Interviewer: A single cysteine lies in this site, one helical turn from a histidine. The target is a DUF3135 domain-containing protein from Myxococcaceae, possibly just one domain of it, and the binder is a 66-residue minibinder.

Target sequence: MKHRRTKKTAPEPVGARESGRLHLSLSEATFADFERTFLEHQRAWLRKARTPKAKRVIRRRTAEDILLGAYGRECTWNEFHRALRRTEKLGYDNPGRRAHVACLLALTLKQFPDQTERARRKLDEAERQLRFLRKTHPLRQEGLIEIQRIRRMAGWETLRQG

Starting binder: MKEFEQILKILKERIAALEKLLEENPDNPSRREKIERKIDEARMMVWDVIERFYEEIEEEFFEEEE

How should we read what follows?

Designer: Every structure and binding effect here is predicted, and none is measured. Each round makes changes to the binder and compares the result with the parent sequence, the best design so far. The starting binder has no reliable placement on the target.

Interviewer: Round one makes E3->K in the first helix, with E51->D and R52->K in the second.

Designer: The binder is about as likely to bind, by the model. One charge is reversed and the others are preserved, but neither version docks convincingly, so the parent sequence stays.

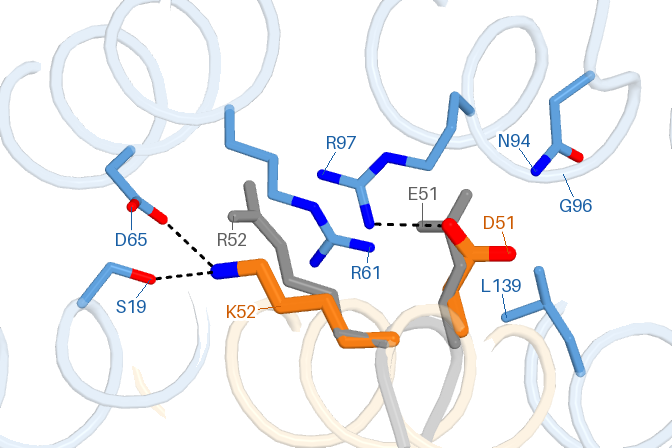
R52->K and E51->D near target S19, R61, D65 and R97, with old side chains gray, new ones orange and target residues blue. Only one of the repeated predictions is pictured each time, with dashes for its possible hydrogen bonds; some don't hold up in repeat predictions, and the text doesn't count them.

Interviewer: What about E58->D and E60->V, in the second helix?

Designer: The predicted chance of binding hardly moves. Shortening one acid and making another hydrophobic leaves the placement uncertain, and neither change is kept.

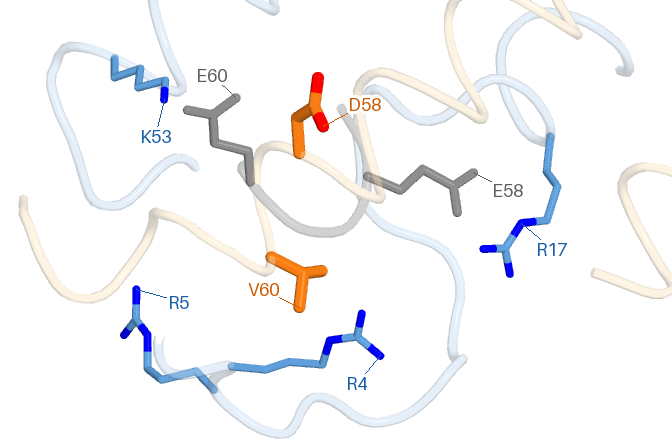
E60->V and E58->D with target R4, R5, R17 and K53.

Interviewer: Round three combines L11->N, E58->A and E60->I.

Designer: By the model, this is less likely to bind, and it is dropped. The first helix loses a hydrophobic side chain and the second loses acids, but there are no dependable contacts to explain the decline.

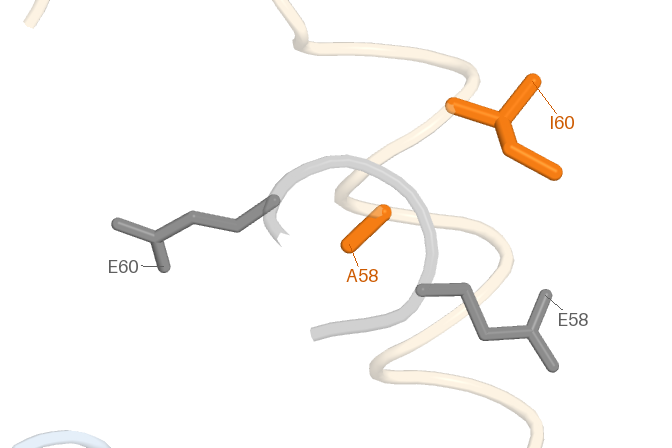
E60->I and E58->A, with the old binder laid onto the new pose and no target residue close enough to draw.

Interviewer: And R43->Q alone?

Designer: Binding looks about equally likely to the model. Removing this positive charge from the second helix still gives no settled pose, so the arginine remains.

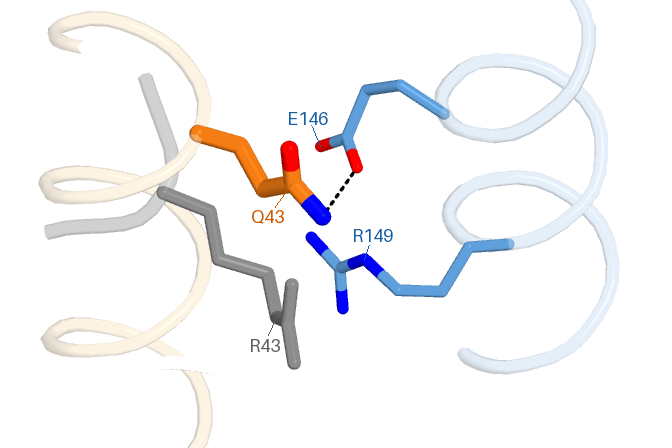
R43->Q beside target E146 and R149.

Interviewer: Round five makes R43->E together with E51->D.

Designer: The model finds that less likely to bind. The binder becomes more negative, but with the docking still uncertain I can't assign a cause. Both changes are discarded.

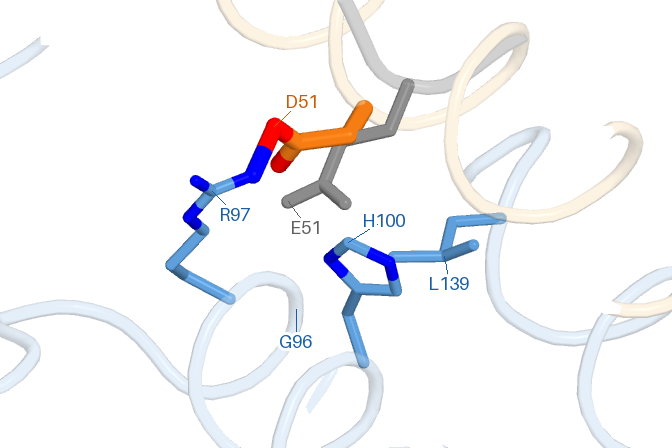
E51->D near target G96, R97, H100 and L139.

Interviewer: What comes of R37->K and M45->F, both in the second helix?

Designer: The binder is more likely to bind, by the model, and this becomes the parent sequence. A credible pose appears, with binder K37 lying against target Y71. Lysine's hydrocarbon stem can rest on an aromatic ring while its charge stays exposed. Binder F45 has no consistent contact at this stage, and the pair can't be separated for credit.

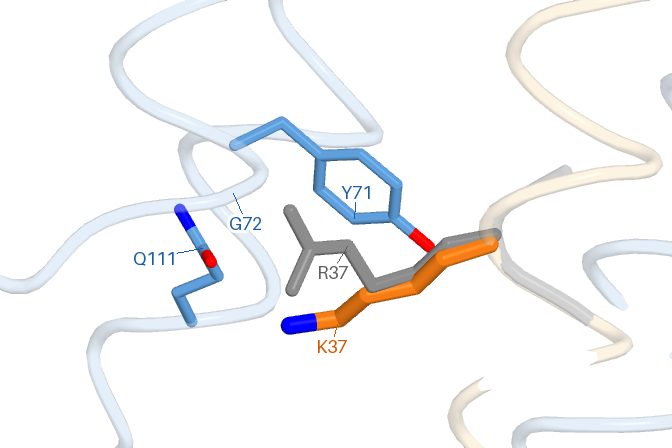
R37->K with target Y71, G72 and Q111, the old binder laid onto the new pose.

Interviewer: Round seven tries Y54->F and E64->F.

Designer: Binding becomes less likely in the prediction, so the parent sequence stands. Binder Y54 rests against target H137 and P138, while binder E64, near the chain's end, has no regular partner. With the phenylalanines the pose becomes unreliable again, and either could be responsible.

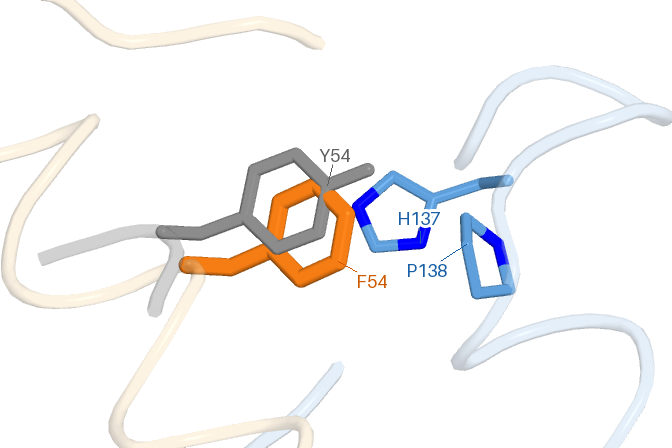
Y54->F beside target H137 and P138.

Interviewer: Then M1->Y, K37->W and F45->N?

Designer: That is far less likely to bind, by the model, and is rejected. The defined pose disappears, including binder K37's contact with target Y71. Tryptophan may be too bulky there, but position 45 also turns polar, and the previously unengaged first residue changes too.

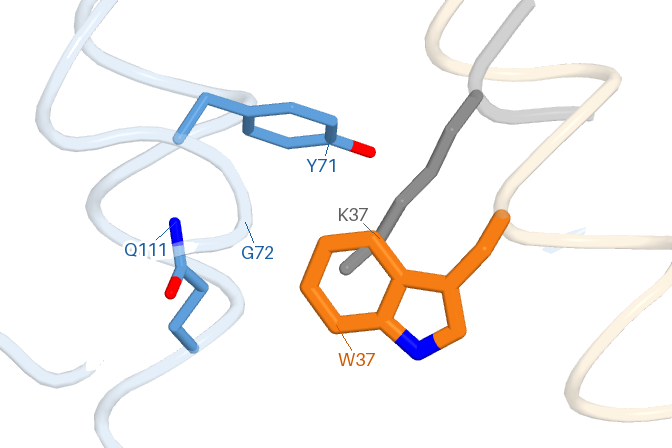
K37->W with target Y71, G72 and Q111.

Interviewer: Round nine is I50->K, in the second helix.

Designer: The model rates it more likely to bind, and it carries forward. The isoleucine touches target P138, L139 and E142. Lysine keeps the L139 contact and forms a salt bridge with E142, so it plausibly suits a spot that is partly greasy and partly acidic.

The pose also shifts. Binder K37 gains a hydrogen bond to target Q111, and binder E41 reaches target G72 and R73. Binder D40 moves away from the like charge of target E146, while binder K12 loses its bridge to target E142 and binder I39 leaves target R149.

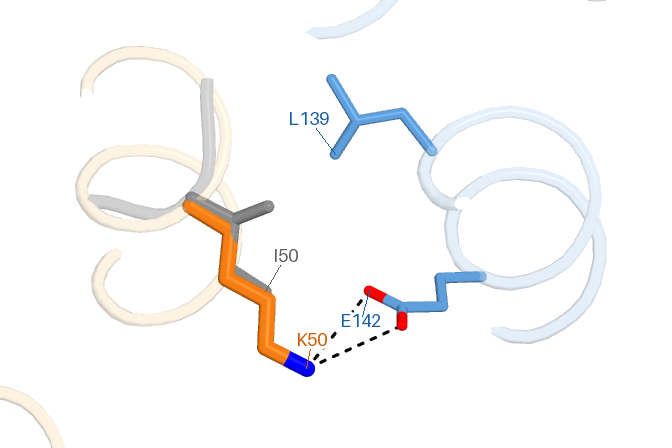
I50->K with target L139 and E142, the old binder laid onto the new pose.

Interviewer: How do I7->L, E41->Y and D48->L fare?

Designer: Together they make the binder far more likely to bind, by the model, and they enter the parent sequence. Binder L7 meets target G20 and L24, as isoleucine does. Binder Y41 gives up the salt bridge to target R73, but lays its ring across target L68, Y71 and G72 and hydrogen bonds to H23.

Binder D48 sits uncomfortably near the target's acidic E64 and D65. Leucine removes that repulsion and fits against target E64 and H100. Elsewhere, binder R52 gains a hydrogen bond to the backbone of target R61, and binder D40 loses one to target Y71. Broader packing and charge relief are both plausible causes, though neither is isolated.

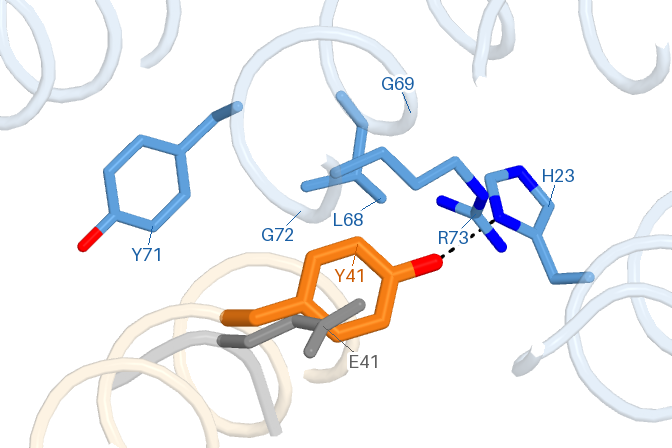
E41->Y among target H23, L68, Y71, G72 and R73.

Interviewer: Round eleven brings Q6->E, E56->D and E60->Q.

Designer: Predicted binding is more likely, and all three are kept. The contacts don't explain why. Binder position 56 pairs with target R61 using either acid, and positions 6 and 60 have no lasting target contact before or after.

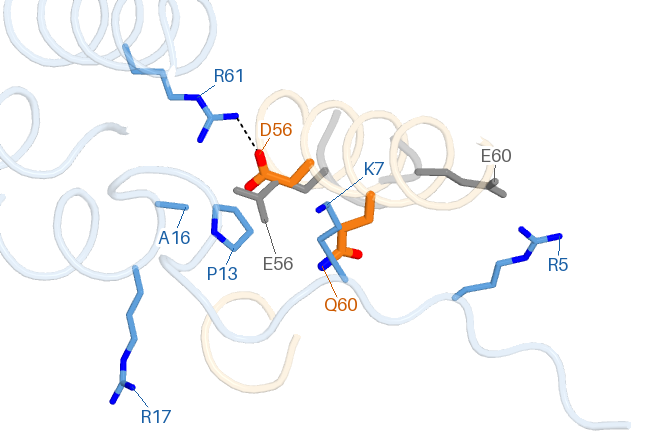
E56->D and E60->Q with target R5, K7, P13, R17 and R61.

Interviewer: What happens with M44->I, Y54->F and E64->T?

Designer: By the model, the result is far less likely to bind, so it is set aside. Binder M44 nestles among target H100, C103, L104 and L107. Isoleucine keeps the backbone hydrogen bond to H100 and reaches L68, but loses the cysteine. Its branched shape may fit less well than flexible methionine.

Binder F54 still touches target P138 and L139, and position 64 stays unengaged. Binder K37 also loses its hydrogen bond to the backbone of target Y71, and binder D40 trades contact with target L107 for a hydrogen bond to Y71. Methionine's role therefore remains an inference.

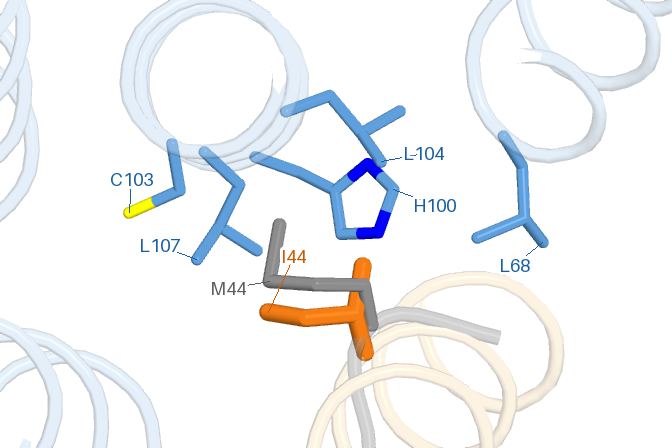
M44->I among target L68, H100, C103, L104 and L107.

Interviewer: Round thirteen is Y41->F by itself.

Designer: It is about as likely to bind, by the model, and tyrosine stays. The ring still covers target L68, Y71 and G72. The hydrogen bond to target H23 goes, as does one from binder E51 to the backbone of target R97. That suggests the hydroxyl is dispensable while the ring is in place.

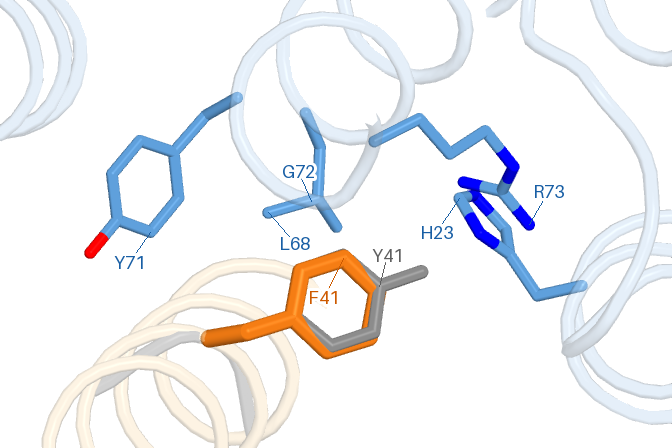
Y41->F with target H23, L68, Y71, G72 and R73.

Interviewer: And I10->L, L48->A and D56->N?

Designer: The model makes that far less likely to bind, and none is retained. Binder position 10 now only grazes target L24, and the small alanine scarcely reaches target E64 and H100. Neutral asparagine loses the salt bridge to target R61 and just brushes A10. The pose shifts too, taking binder E36 off target M153. Looser packing and the lost charge pair could both contribute.

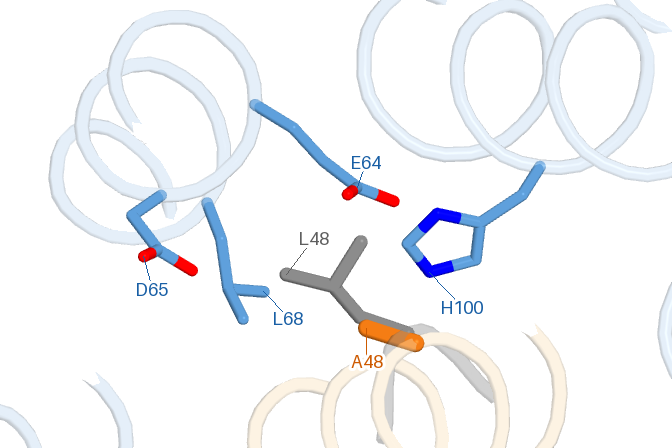
L48->A near target E64, D65, L68 and H100.

Interviewer: Round fifteen has E36->P, D56->S and E64->L.

Designer: This one is less likely to bind in the model's view, leaving the parent sequence in place. Proline loses binder position 36's contact with target M153 and may disturb the helix. Serine replaces the bridge to target R61 with glancing contacts, again removing that charge pair. Binder position 64 has no steady partner either way.

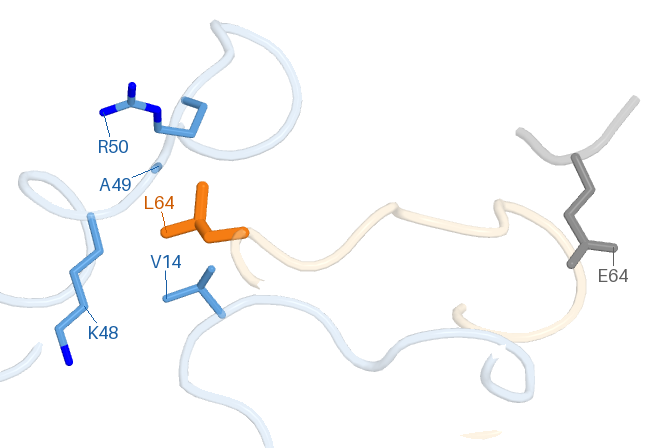
E64->L with target V14, K48, A49 and R50, the old binder laid onto the new pose.

Interviewer: What about F45->S, E55->S and E64->N?

Designer: Binding is far less likely, by the model, and the changes are dropped. In the parent sequence, binder F45 now lies against target H23 and L68, which serine hardly reaches. Binder E55 forms salt bridges with target R60 and R61, and serine loses those. Position 64 remains free. Either loss could explain the fall.

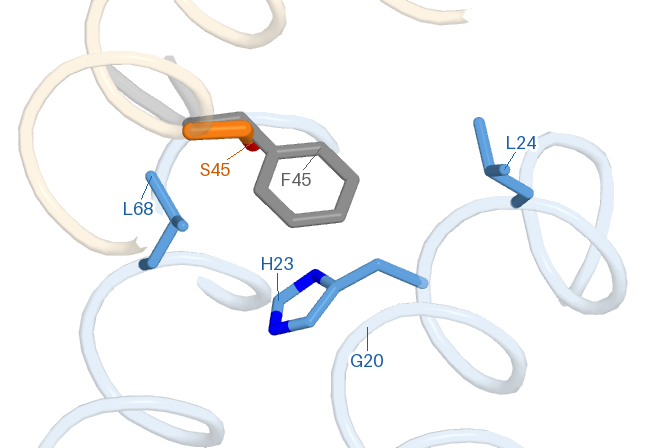
F45->S near target G20, H23, L24 and L68.

Interviewer: Round seventeen makes L7->Q, W47->Q and L48->S.

Designer: The model judges it less likely to bind, so it isn't kept. Binder W47 spans target A99, H100, C103, L130, G143 and E146, whereas glutamine retains only E146. Binder Q7 merely skims target A16 and G20, and binder I10 comes off target L24. Binder S48 hydrogen bonds to target H100, but that and new contacts elsewhere apparently can't make up for the lost hydrophobic packing.

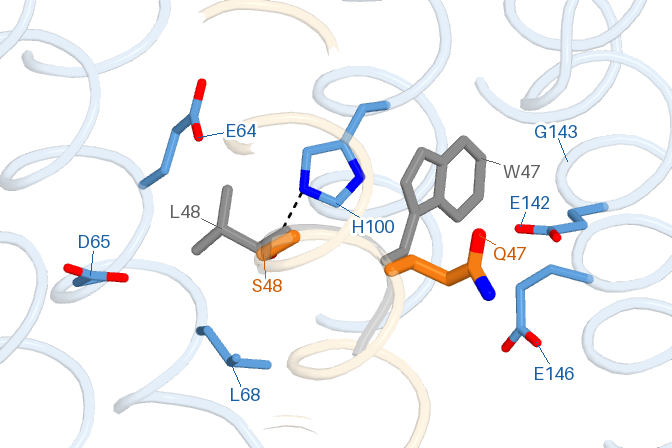
W47->Q and L48->S with target E64, D65, L68, H100, E142, G143 and E146.

Interviewer: Which design comes out best overall?

Designer: The one from round eleven, carrying Q6->E, I7->L, R37->K, E41->Y, M45->F, D48->L, I50->K, E56->D and E60->Q. By the model, it is far more likely to bind than the start, and its interface is confidently predicted.

Final binder: MKEFEELLKILKERIAALEKLLEENPDNPSRREKIEKKIDYARMFVWLVKERFYEDIEEQFFEEEE

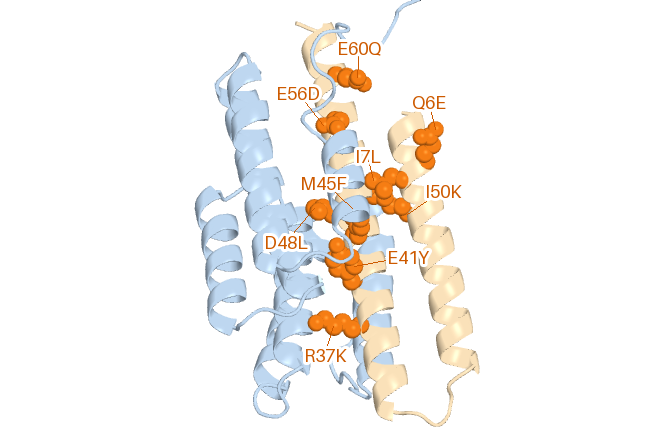
The whole final complex, with the target pale blue, the binder pale orange and side chains that differ from the start as orange spheres.

Interviewer: So what does this target want from a binder?

Designer: The predictions favor a helix with a hydrophobic middle and matched charges around it. Binder M44, W47 and L48 surround target H100, with the first two reaching C103. Aromatic rings at binder positions 41 and 45 cover target L68, and either tyrosine or phenylalanine serves at 41. From the first helix, binder L7 and I10 meet target L24.

Around that core, they favor lysine at binder position 50 for target E142, the clearest single gain, and lysine at 37 by target Y71 and Q111. Acids at binder positions 55 and 56 face the target's R60 and R61 patch, while binder R52 pairs with target E64 and D65.

They suggest avoiding an acid at binder position 48, small or polar replacements in the core, and neutral residues at 55 and 56. Those cautions come from changes made in groups, so each is less certain individually.